Client: Which surface of the target does the binder cover, and what are the sequences?

Consultant: It covers a mostly helical face, with a hydrophobic middle and charged edges, on a DUF1553 domain-containing protein from Cystobacter fuscus. All structures and binding outcomes here come from computation, not measurement.

Client: The target sequence is: MVVYEPLKTTGATTPNVIDRMALAACARRVSLDVTTPGEALLFKRLELDAQGRLAHREGAPVRDAITSLYQRALLRNPTPTEVDTLSQLSTRMESMGSQTPGRDWMTLACFTVLSSAESVFF

The starting design, a 70-residue minibinder, is: SEEEKEKQELLRFFKHQIRVLKRLKRGGTDSDLVKKIARILLGLVKVFLKKHDDEEGKEYAKELEEIINN

Backbone model:
């Protein structure tokens, strides 16, 4: 769908500029939410265990974080498919051998949602 | 089947995220941040390949390694 919708952006806000803003915002927000619990916004209900894994992978905290990402970034709720996709990634992160699987999920989920503006064109 | 549908959804997800990362790299975004996302995606692709012997997935792993190493 290529019909232009008013996103309140100029022609200078190309997909590349939006992606740069999304990556920078996600790196800062994940760091703040993990290190400063009283200031957590996106991931405040998420808990990490001693191995850096999400404590409640399949429960409401992960779904709430996904919903909050979509509401804050895209001003809409996620679809069931979008929730399922990001939720499945949280489970798969534990199989990766990463030392920080929970933070990795938060970073990727944030980046995925904030970079979605380009996917509107396909 | 549901398994094949989920497989195709993951392949589409990997393709899209790799395209975004390549665009960021061309645009001069901080390479450390781009590589961080690429490493996360590569880990997910490797988990995918343990379950699916899929040539498209193998190509995505190669593309992500190139992003990480350059």
């Amino acid at each position: 769908m290529v019909v232009y919708e008013p996103l309140k952006t100029t022609g200078a806000t190309t997909p590349n500029v939006i992606d740069r803003m999304a990556l920078a915002a996600c790196a800062r927000r994940v760091s703040l939410d993990v290190t400063t619990p009283g200031e957590a916004l996106l991931f405040k209900r998420l808990e990490l265990d001693a191995q850096g894994r999400l404590a409640h992978r399949e429960g409401a905290p992960v779904r709430d974080a996904i919903t909050s990402l979509y509401q804050r970034a895209l001003l809409r709720n996620p679809t069931p498919t979008e929730v399922d996709t990001l939720s499945q990634l949280s489970t798969r992160m534990e199989s990766m051998g990463s030392q920080t699987p929970g933070r990795d999920w938060m970073t990727l989920a944030c980046f995925t949602v904030l970079s979605s503006a380009e996917s509107v064109f396909f | 089947s549901e398994e094949e549908k989920e497989k195709q959804e993951l392949l589409r997800f990997f393709k899209h995220q790799i395209r975004v990362l390549k665009r960021l790299k061309r645009g001069g975004t901080d390479s450390d941040l781009v590589k961080k996302i690429a490493r996360i995606l590569l880990g997910l692709v490797k988990v995918f390949l343990k379950k699916h012997d899929d040539e498209e997935g193998k190509e995505y792993a190669k593309e992500l390694e190139e992003i990480i190493n350059n």

Consultant: Two binder helices lie across the target's L89, M93, L108 and F111, with its D19 and R92 toward the edges. Each step makes substitutions in the binder and is compared with the current lead, initially this design.

Client: What happens with R23S?

Consultant: It is strongly disfavored by the calculation. The binder's R23 forms salt bridges with the target's D19 and E118, and with serine no reliable complex emerges. A short, neutral side chain presumably cannot anchor this acidic edge.

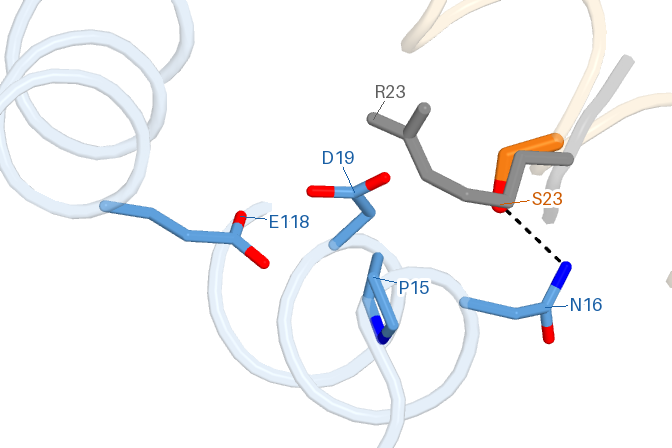
R23S beside target N16, D19 and E118, with the old side chain gray, the new one orange and target residues blue. The close-ups each come from a single predicted structure, whose polar contacts are dashed; the discussion ignores those that don't recur across predictions.

Client: And L10M, L24F and I40T together?

Consultant: The variant ranks far lower, with no dependable placement. In the lead, binder L10 grazes target L89, binder L24 rests on target F111, and binder I40 nestles among target M93, D104, T107 and L108. Polar threonine may suit that largely greasy site poorly, but any of the three could be responsible.

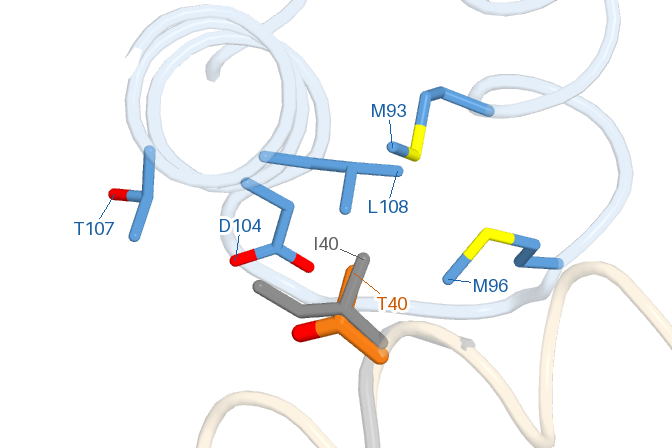
I40T, overlaid on the earlier design's pose, near target M93, D104, T107 and L108.

Client: What about G27N, at the end of the first helix?

Consultant: It is predicted to boost binding and becomes the current lead. Glycine's backbone hydrogen bond to target R20 disappears, and asparagine finds no lasting partner, while binder L10 gains contact with target Q88. These contacts do not clearly explain the gain.

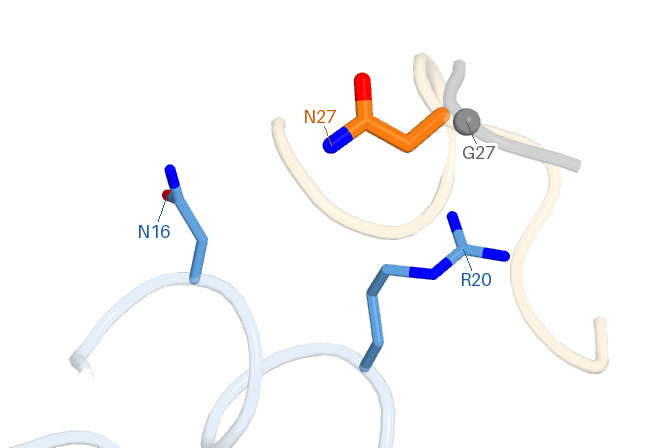
G27N near target N16 and R20.

Client: How do V20N and K51E fare?

Consultant: The modelled interaction gets stronger, and both carry forward. Asparagine keeps valine's packing on target F111 and S115 and adds a hydrogen bond to S115. Glutamate replaces a lysine close to the like-charged target R92 and forms a salt bridge with it. Both make chemical sense, though their shares cannot be separated.

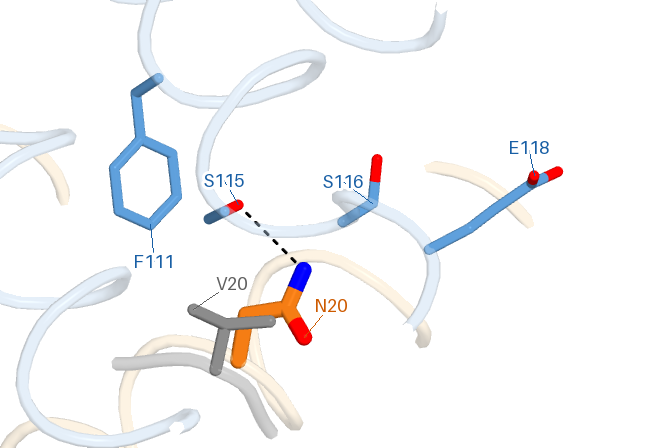
V20N beside target F111 and S115.

Client: What does E9Q do?

Consultant: The ranking hardly moves, so the lead stays. Glutamine touches target T81 as glutamate does and adds a hydrogen bond to target Q88, which apparently counts for little at this rim.

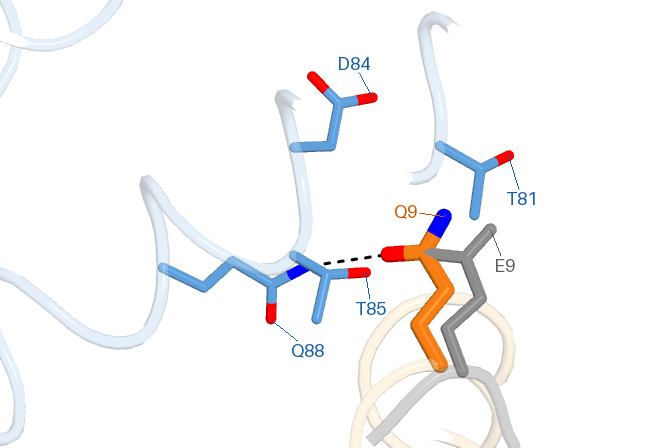
E9Q among target T81, T85 and Q88.

Client: Suppose E9Q comes with L44A?

Consultant: Predicted binding is again about level, and neither is kept. Position 9 still touches target T81, while alanine only brushes the patch around target L89, M93 and M96 that leucine fills. Since E9Q alone is neutral, leucine's bulk seems dispensable here.

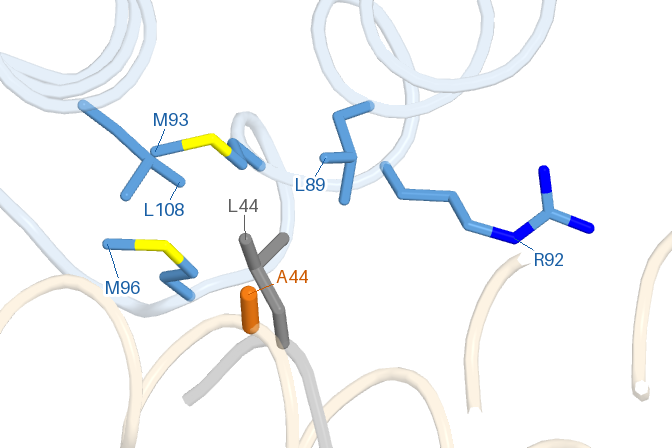
L44A facing target L89, R92, M93 and M96.

Client: And the charge reversal E6K?

Consultant: The calculation is indifferent, leaving the lead unchanged. Lysine lies against target Q88 just as glutamate does, and that uncharged partner plausibly accepts either sign.

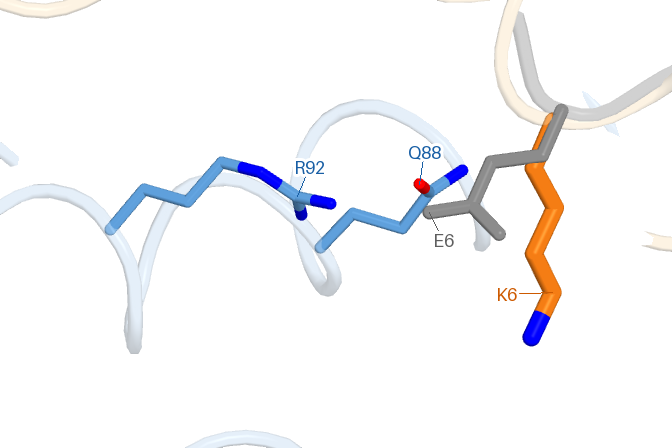
E6K near target Q88 and R92.

Client: What comes of E9F with Q17N?

Consultant: The pair makes a poorer predicted binder. Phenylalanine extends position 9's contact from target T81 to E82 and T85. Asparagine trades glutamine's packing on target T112 for a hydrogen bond to it and contact with target F111. Meanwhile binder F13 loses target T85, and binder V47 loses target M96, so the new contacts may come at the expense of the wider fit.

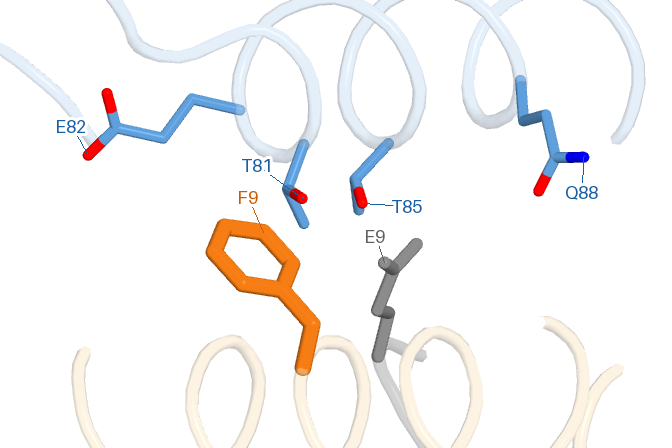
E9F beside target T81, E82 and T85.

Client: How about Q17T, L41F and L44V?

Consultant: They are predicted to diminish binding sharply. Threonine shifts from target T112 to F111, phenylalanine keeps leucine's contact with target L108, and valine holds only target M93. Binder F13 also loses target L108. Because alanine is tolerated at 44, lost bulk there is an unlikely sole cause. Crowding at 41, or the weak helix preference of threonine and valine, could contribute.

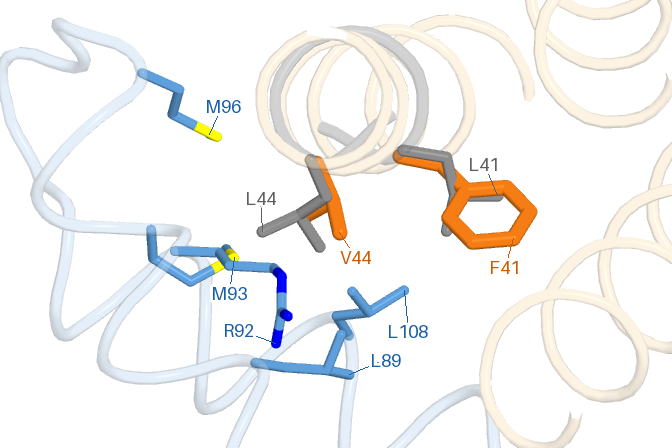
L44V and L41F near target L89, M93, M96 and L108.

Client: What follows from L10R and N20T?

Consultant: The modelled interaction gets much weaker. Arginine leaves leucine's light contacts around target L89 for target T81. Threonine retains target F111 but loses S115, hydrogen bond included, and binder F13 and L21 slip off target L108 and F111, respectively. Either substitution might unsettle the first helix.

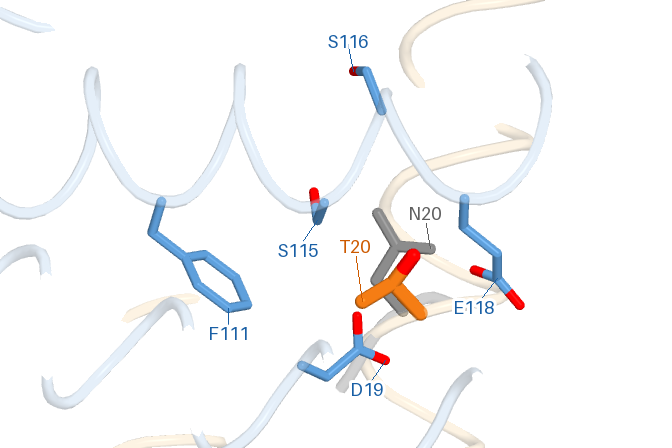
N20T near target F111 and S115.

Client: And L24A alone?

Consultant: It ranks about the same and is not adopted. Leucine's packing on target D19 and F111 vanishes with nothing steady in its place, suggesting that those contacts contribute little in this design.

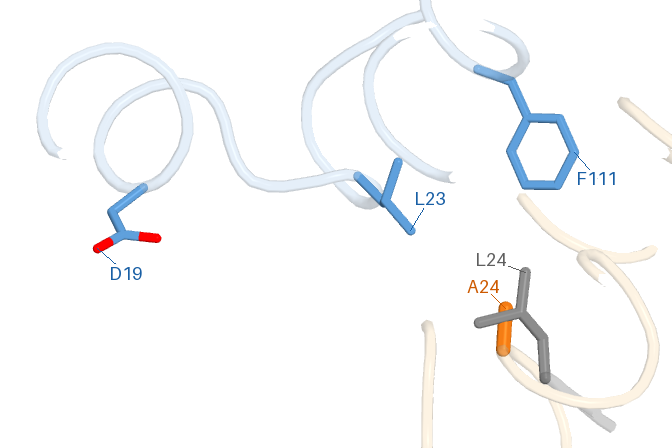
L24A near target D19, L23 and F111.

Client: What about F13V, R23Y and L44K?

Consultant: This is a far poorer predicted binder, with no trustworthy arrangement on the target. Valine shrinks the ring that spans target T85, L86, L89, L108 and T112. Tyrosine removes the charge that pairs with target D19, and lysine puts a charge in a hydrophobic patch beside target R92. Each is a plausible culprit.

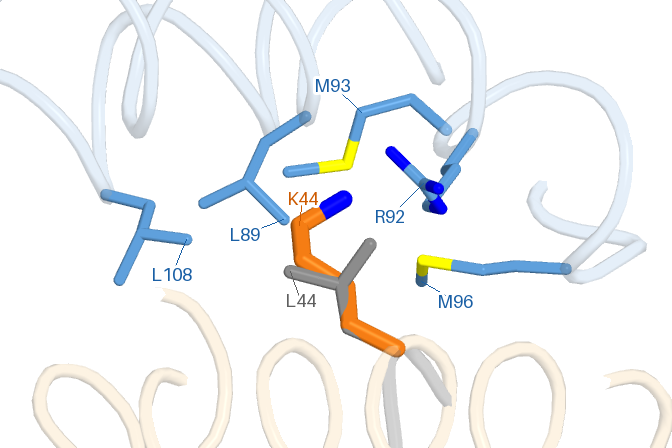
L44K, overlaid on the earlier design's pose, among target L89, R92, M93 and M96.

Client: How do E9K, V34I and V47I compare?

Consultant: Predicted binding is essentially unchanged, so the lead stands. Lysine still touches target T81, position 34 gives up a faint contact with target L23, and isoleucine at 47 meets the same target R92, S95 and M96 as valine. The extra carbons find no new partners.

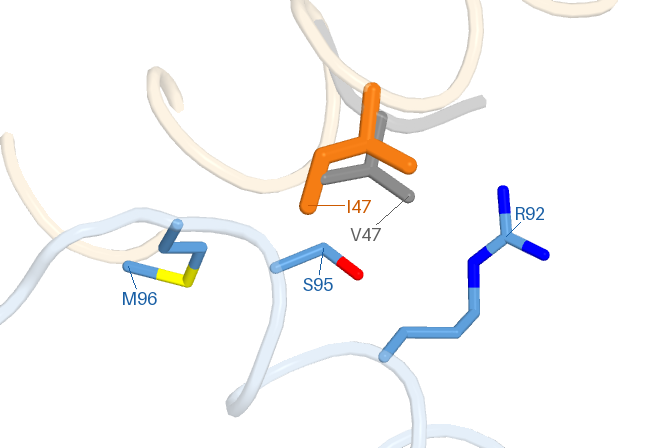
V47I against target R92, S95 and M96.

Client: Does E51D matter?

Consultant: The calculation shows no real preference, and glutamate stays. The shorter aspartate keeps the salt bridge to target R92, which suggests that either acid can reach it.

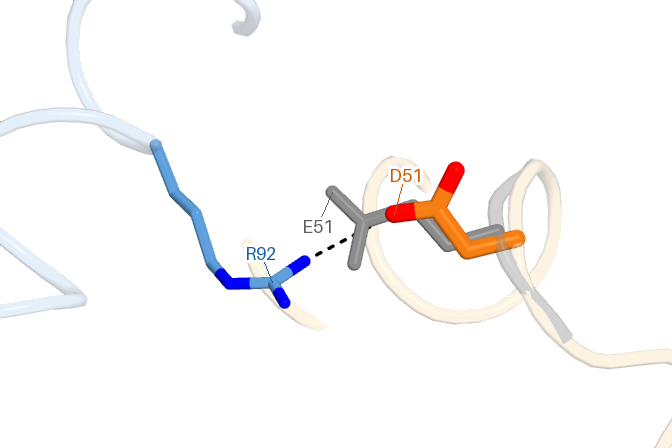
E51D beside target R92.

Client: What happens when E6K joins T29A and I37V?

Consultant: The combination is favored by the calculation and becomes the current lead. Lysine now only skims target Q88, alanine lightly touches target R20 and L23 as threonine does, plus D19, and valine keeps isoleucine's contact with target F111. Binder L24, N27 and V34 gain contacts with target S115, D19 and L23, respectively, although binder N20 loses target F111. Smaller side chains may let this end settle closer. E6K alone is neutral, which points to the other two or to a joint effect.

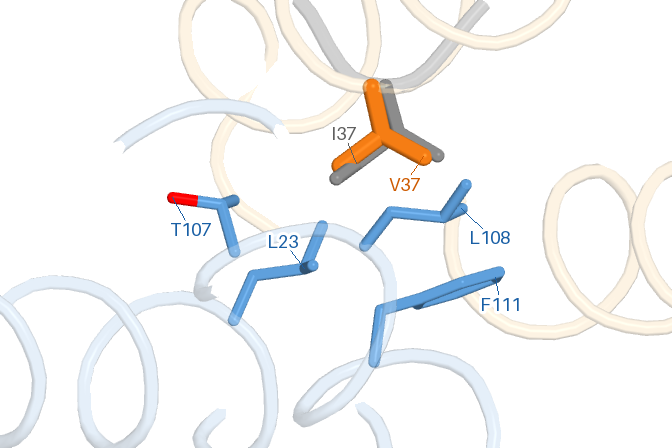
I37V near target L23 and F111.

Client: And E9D, N20R and E51L?

Consultant: That variant ranks lower. Aspartate, like glutamate, scarcely reaches target T81 and T85. Arginine keeps the hydrogen bond to target S115 and adds a salt bridge to target D19 and a hydrogen bond to the backbone of target F111. However, binder R23 loses its hydrogen bond to the target's S115 backbone, and leucine cannot form the salt bridge with target R92. Those losses may outweigh the additions.

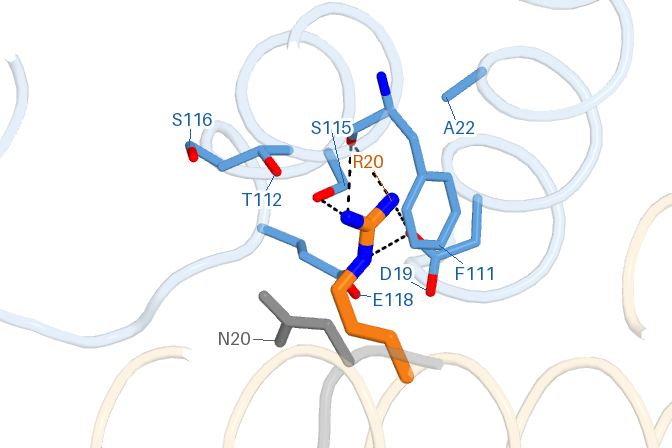
N20R among target D19, F111 and S115.

Client: What is the effect of L33A?

Consultant: It is predicted to diminish binding. Leucine covers the target's L23, A24 and A27, whereas alanine just grazes that L23. The newly gained contacts of binder L24, N27 and V34 also go, so leucine probably helps seat this whole end.

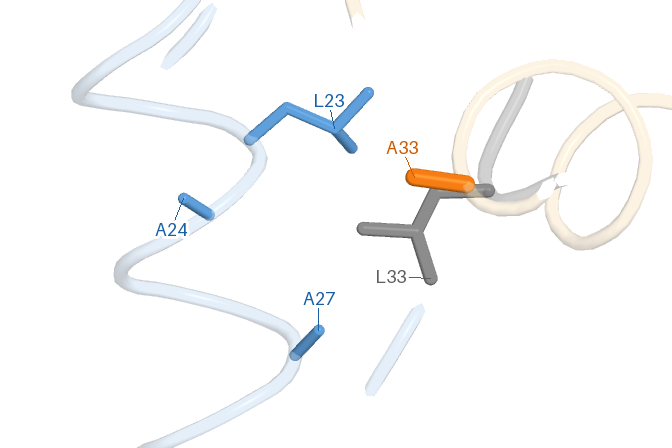
L33A facing target L23, A24 and A27.

Client: How do K6R, F13Y and L44F fare?

Consultant: The modelled interaction gets weaker. Arginine tightens the light contact with target Q88 and adds a backbone hydrogen bond. Tyrosine hydrogen-bonds to target T112 but loses target L108, while phenylalanine at 44 gains L108 and loses target R92. The same contacts of binder L24, N27 and V34 disappear. The larger side chains may shift the binder, though none can be singled out.

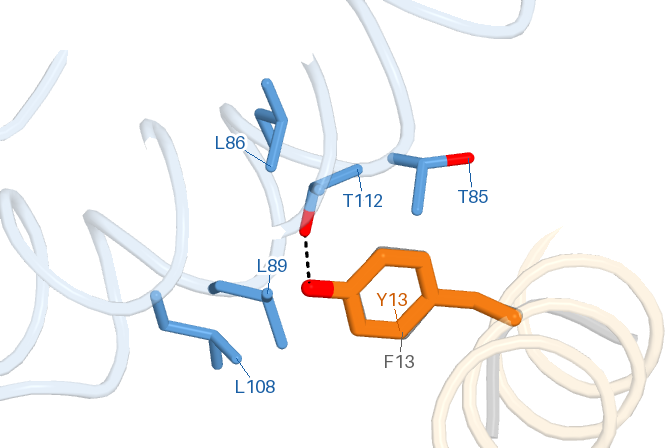
F13Y among target T85, L89, L108 and T112.

Client: What about K6E, A29T and L33E?

Consultant: They are disfavored by the calculation. Glutamate at 6 adds a salt bridge to target R92, and threonine loses alanine's light contacts. Glutamate at 33 hydrogen-bonds to the backbone of target C26 and A27 but abandons target L23, and binder N27 loses its hydrogen bond to target D19. As with L33A, lost hydrophobic cover may be the cost, though the two reversions could contribute.

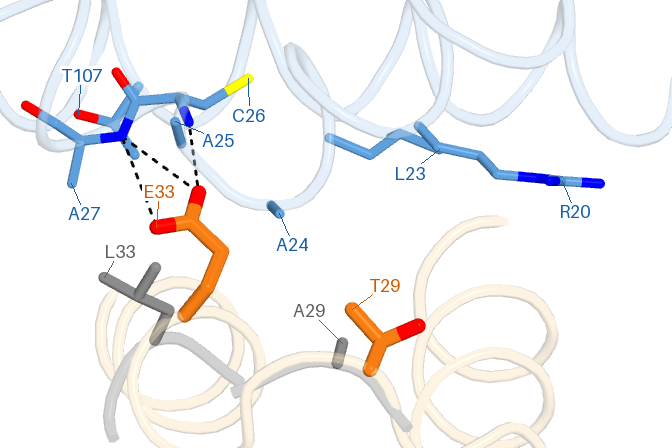
L33E and A29T near target R20, L23, C26 and A27.

Client: Which design ranks highest overall?

Consultant: The one carrying E6K, V20N, G27N, T29A, I37V and K51E. It is a far better predicted binder than the start, with a confidently modelled interface.

Its sequence is: SEEEKKKQELLRFFKHQIRNLKRLKRNGADSDLVKKVARILLGLVKVFLKEHDDEEGKEYAKELEEIINN

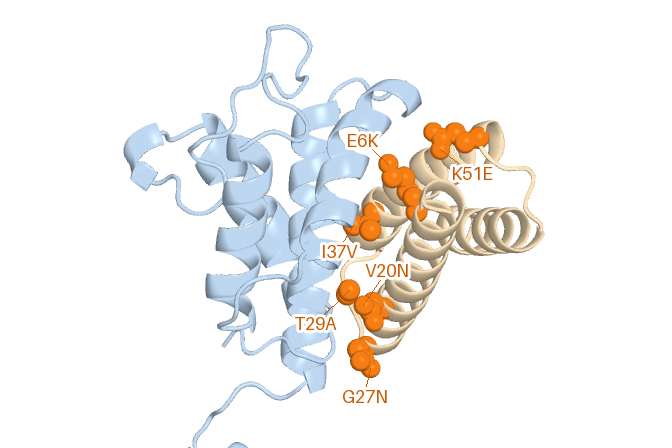
The final complex, with the target pale blue, the binder pale orange and side chains that differ from the start as orange spheres.

Client: So what does this target want from a binder?

Consultant: The predictions favor a hydrophobic middle held by polar anchors. Single substitutions give the clearest support to binder R23, against target D19, and binder L33, over target L23, A24 and A27. Asparagine is preferred to glycine at binder position 27, for unclear reasons.

With evidence only from combined substitutions, they also favor the binder's F13 against target L89 and L108, its I40 and L41 on target L108, its N20 bonding to target S115, an acid at 51 facing target R92, and small residues at 29 and 37. Binder positions 6 and 9 accept either charge, and 24 and 44 tolerate alanine.

What the predictions discourage is removing the arginine at binder position 23, shrinking the leucine at 33 and, less certainly, putting charges or bigger rings into the hydrophobic patches. Extra hydrogen bonds often bring no predicted gain, especially when existing packing is lost.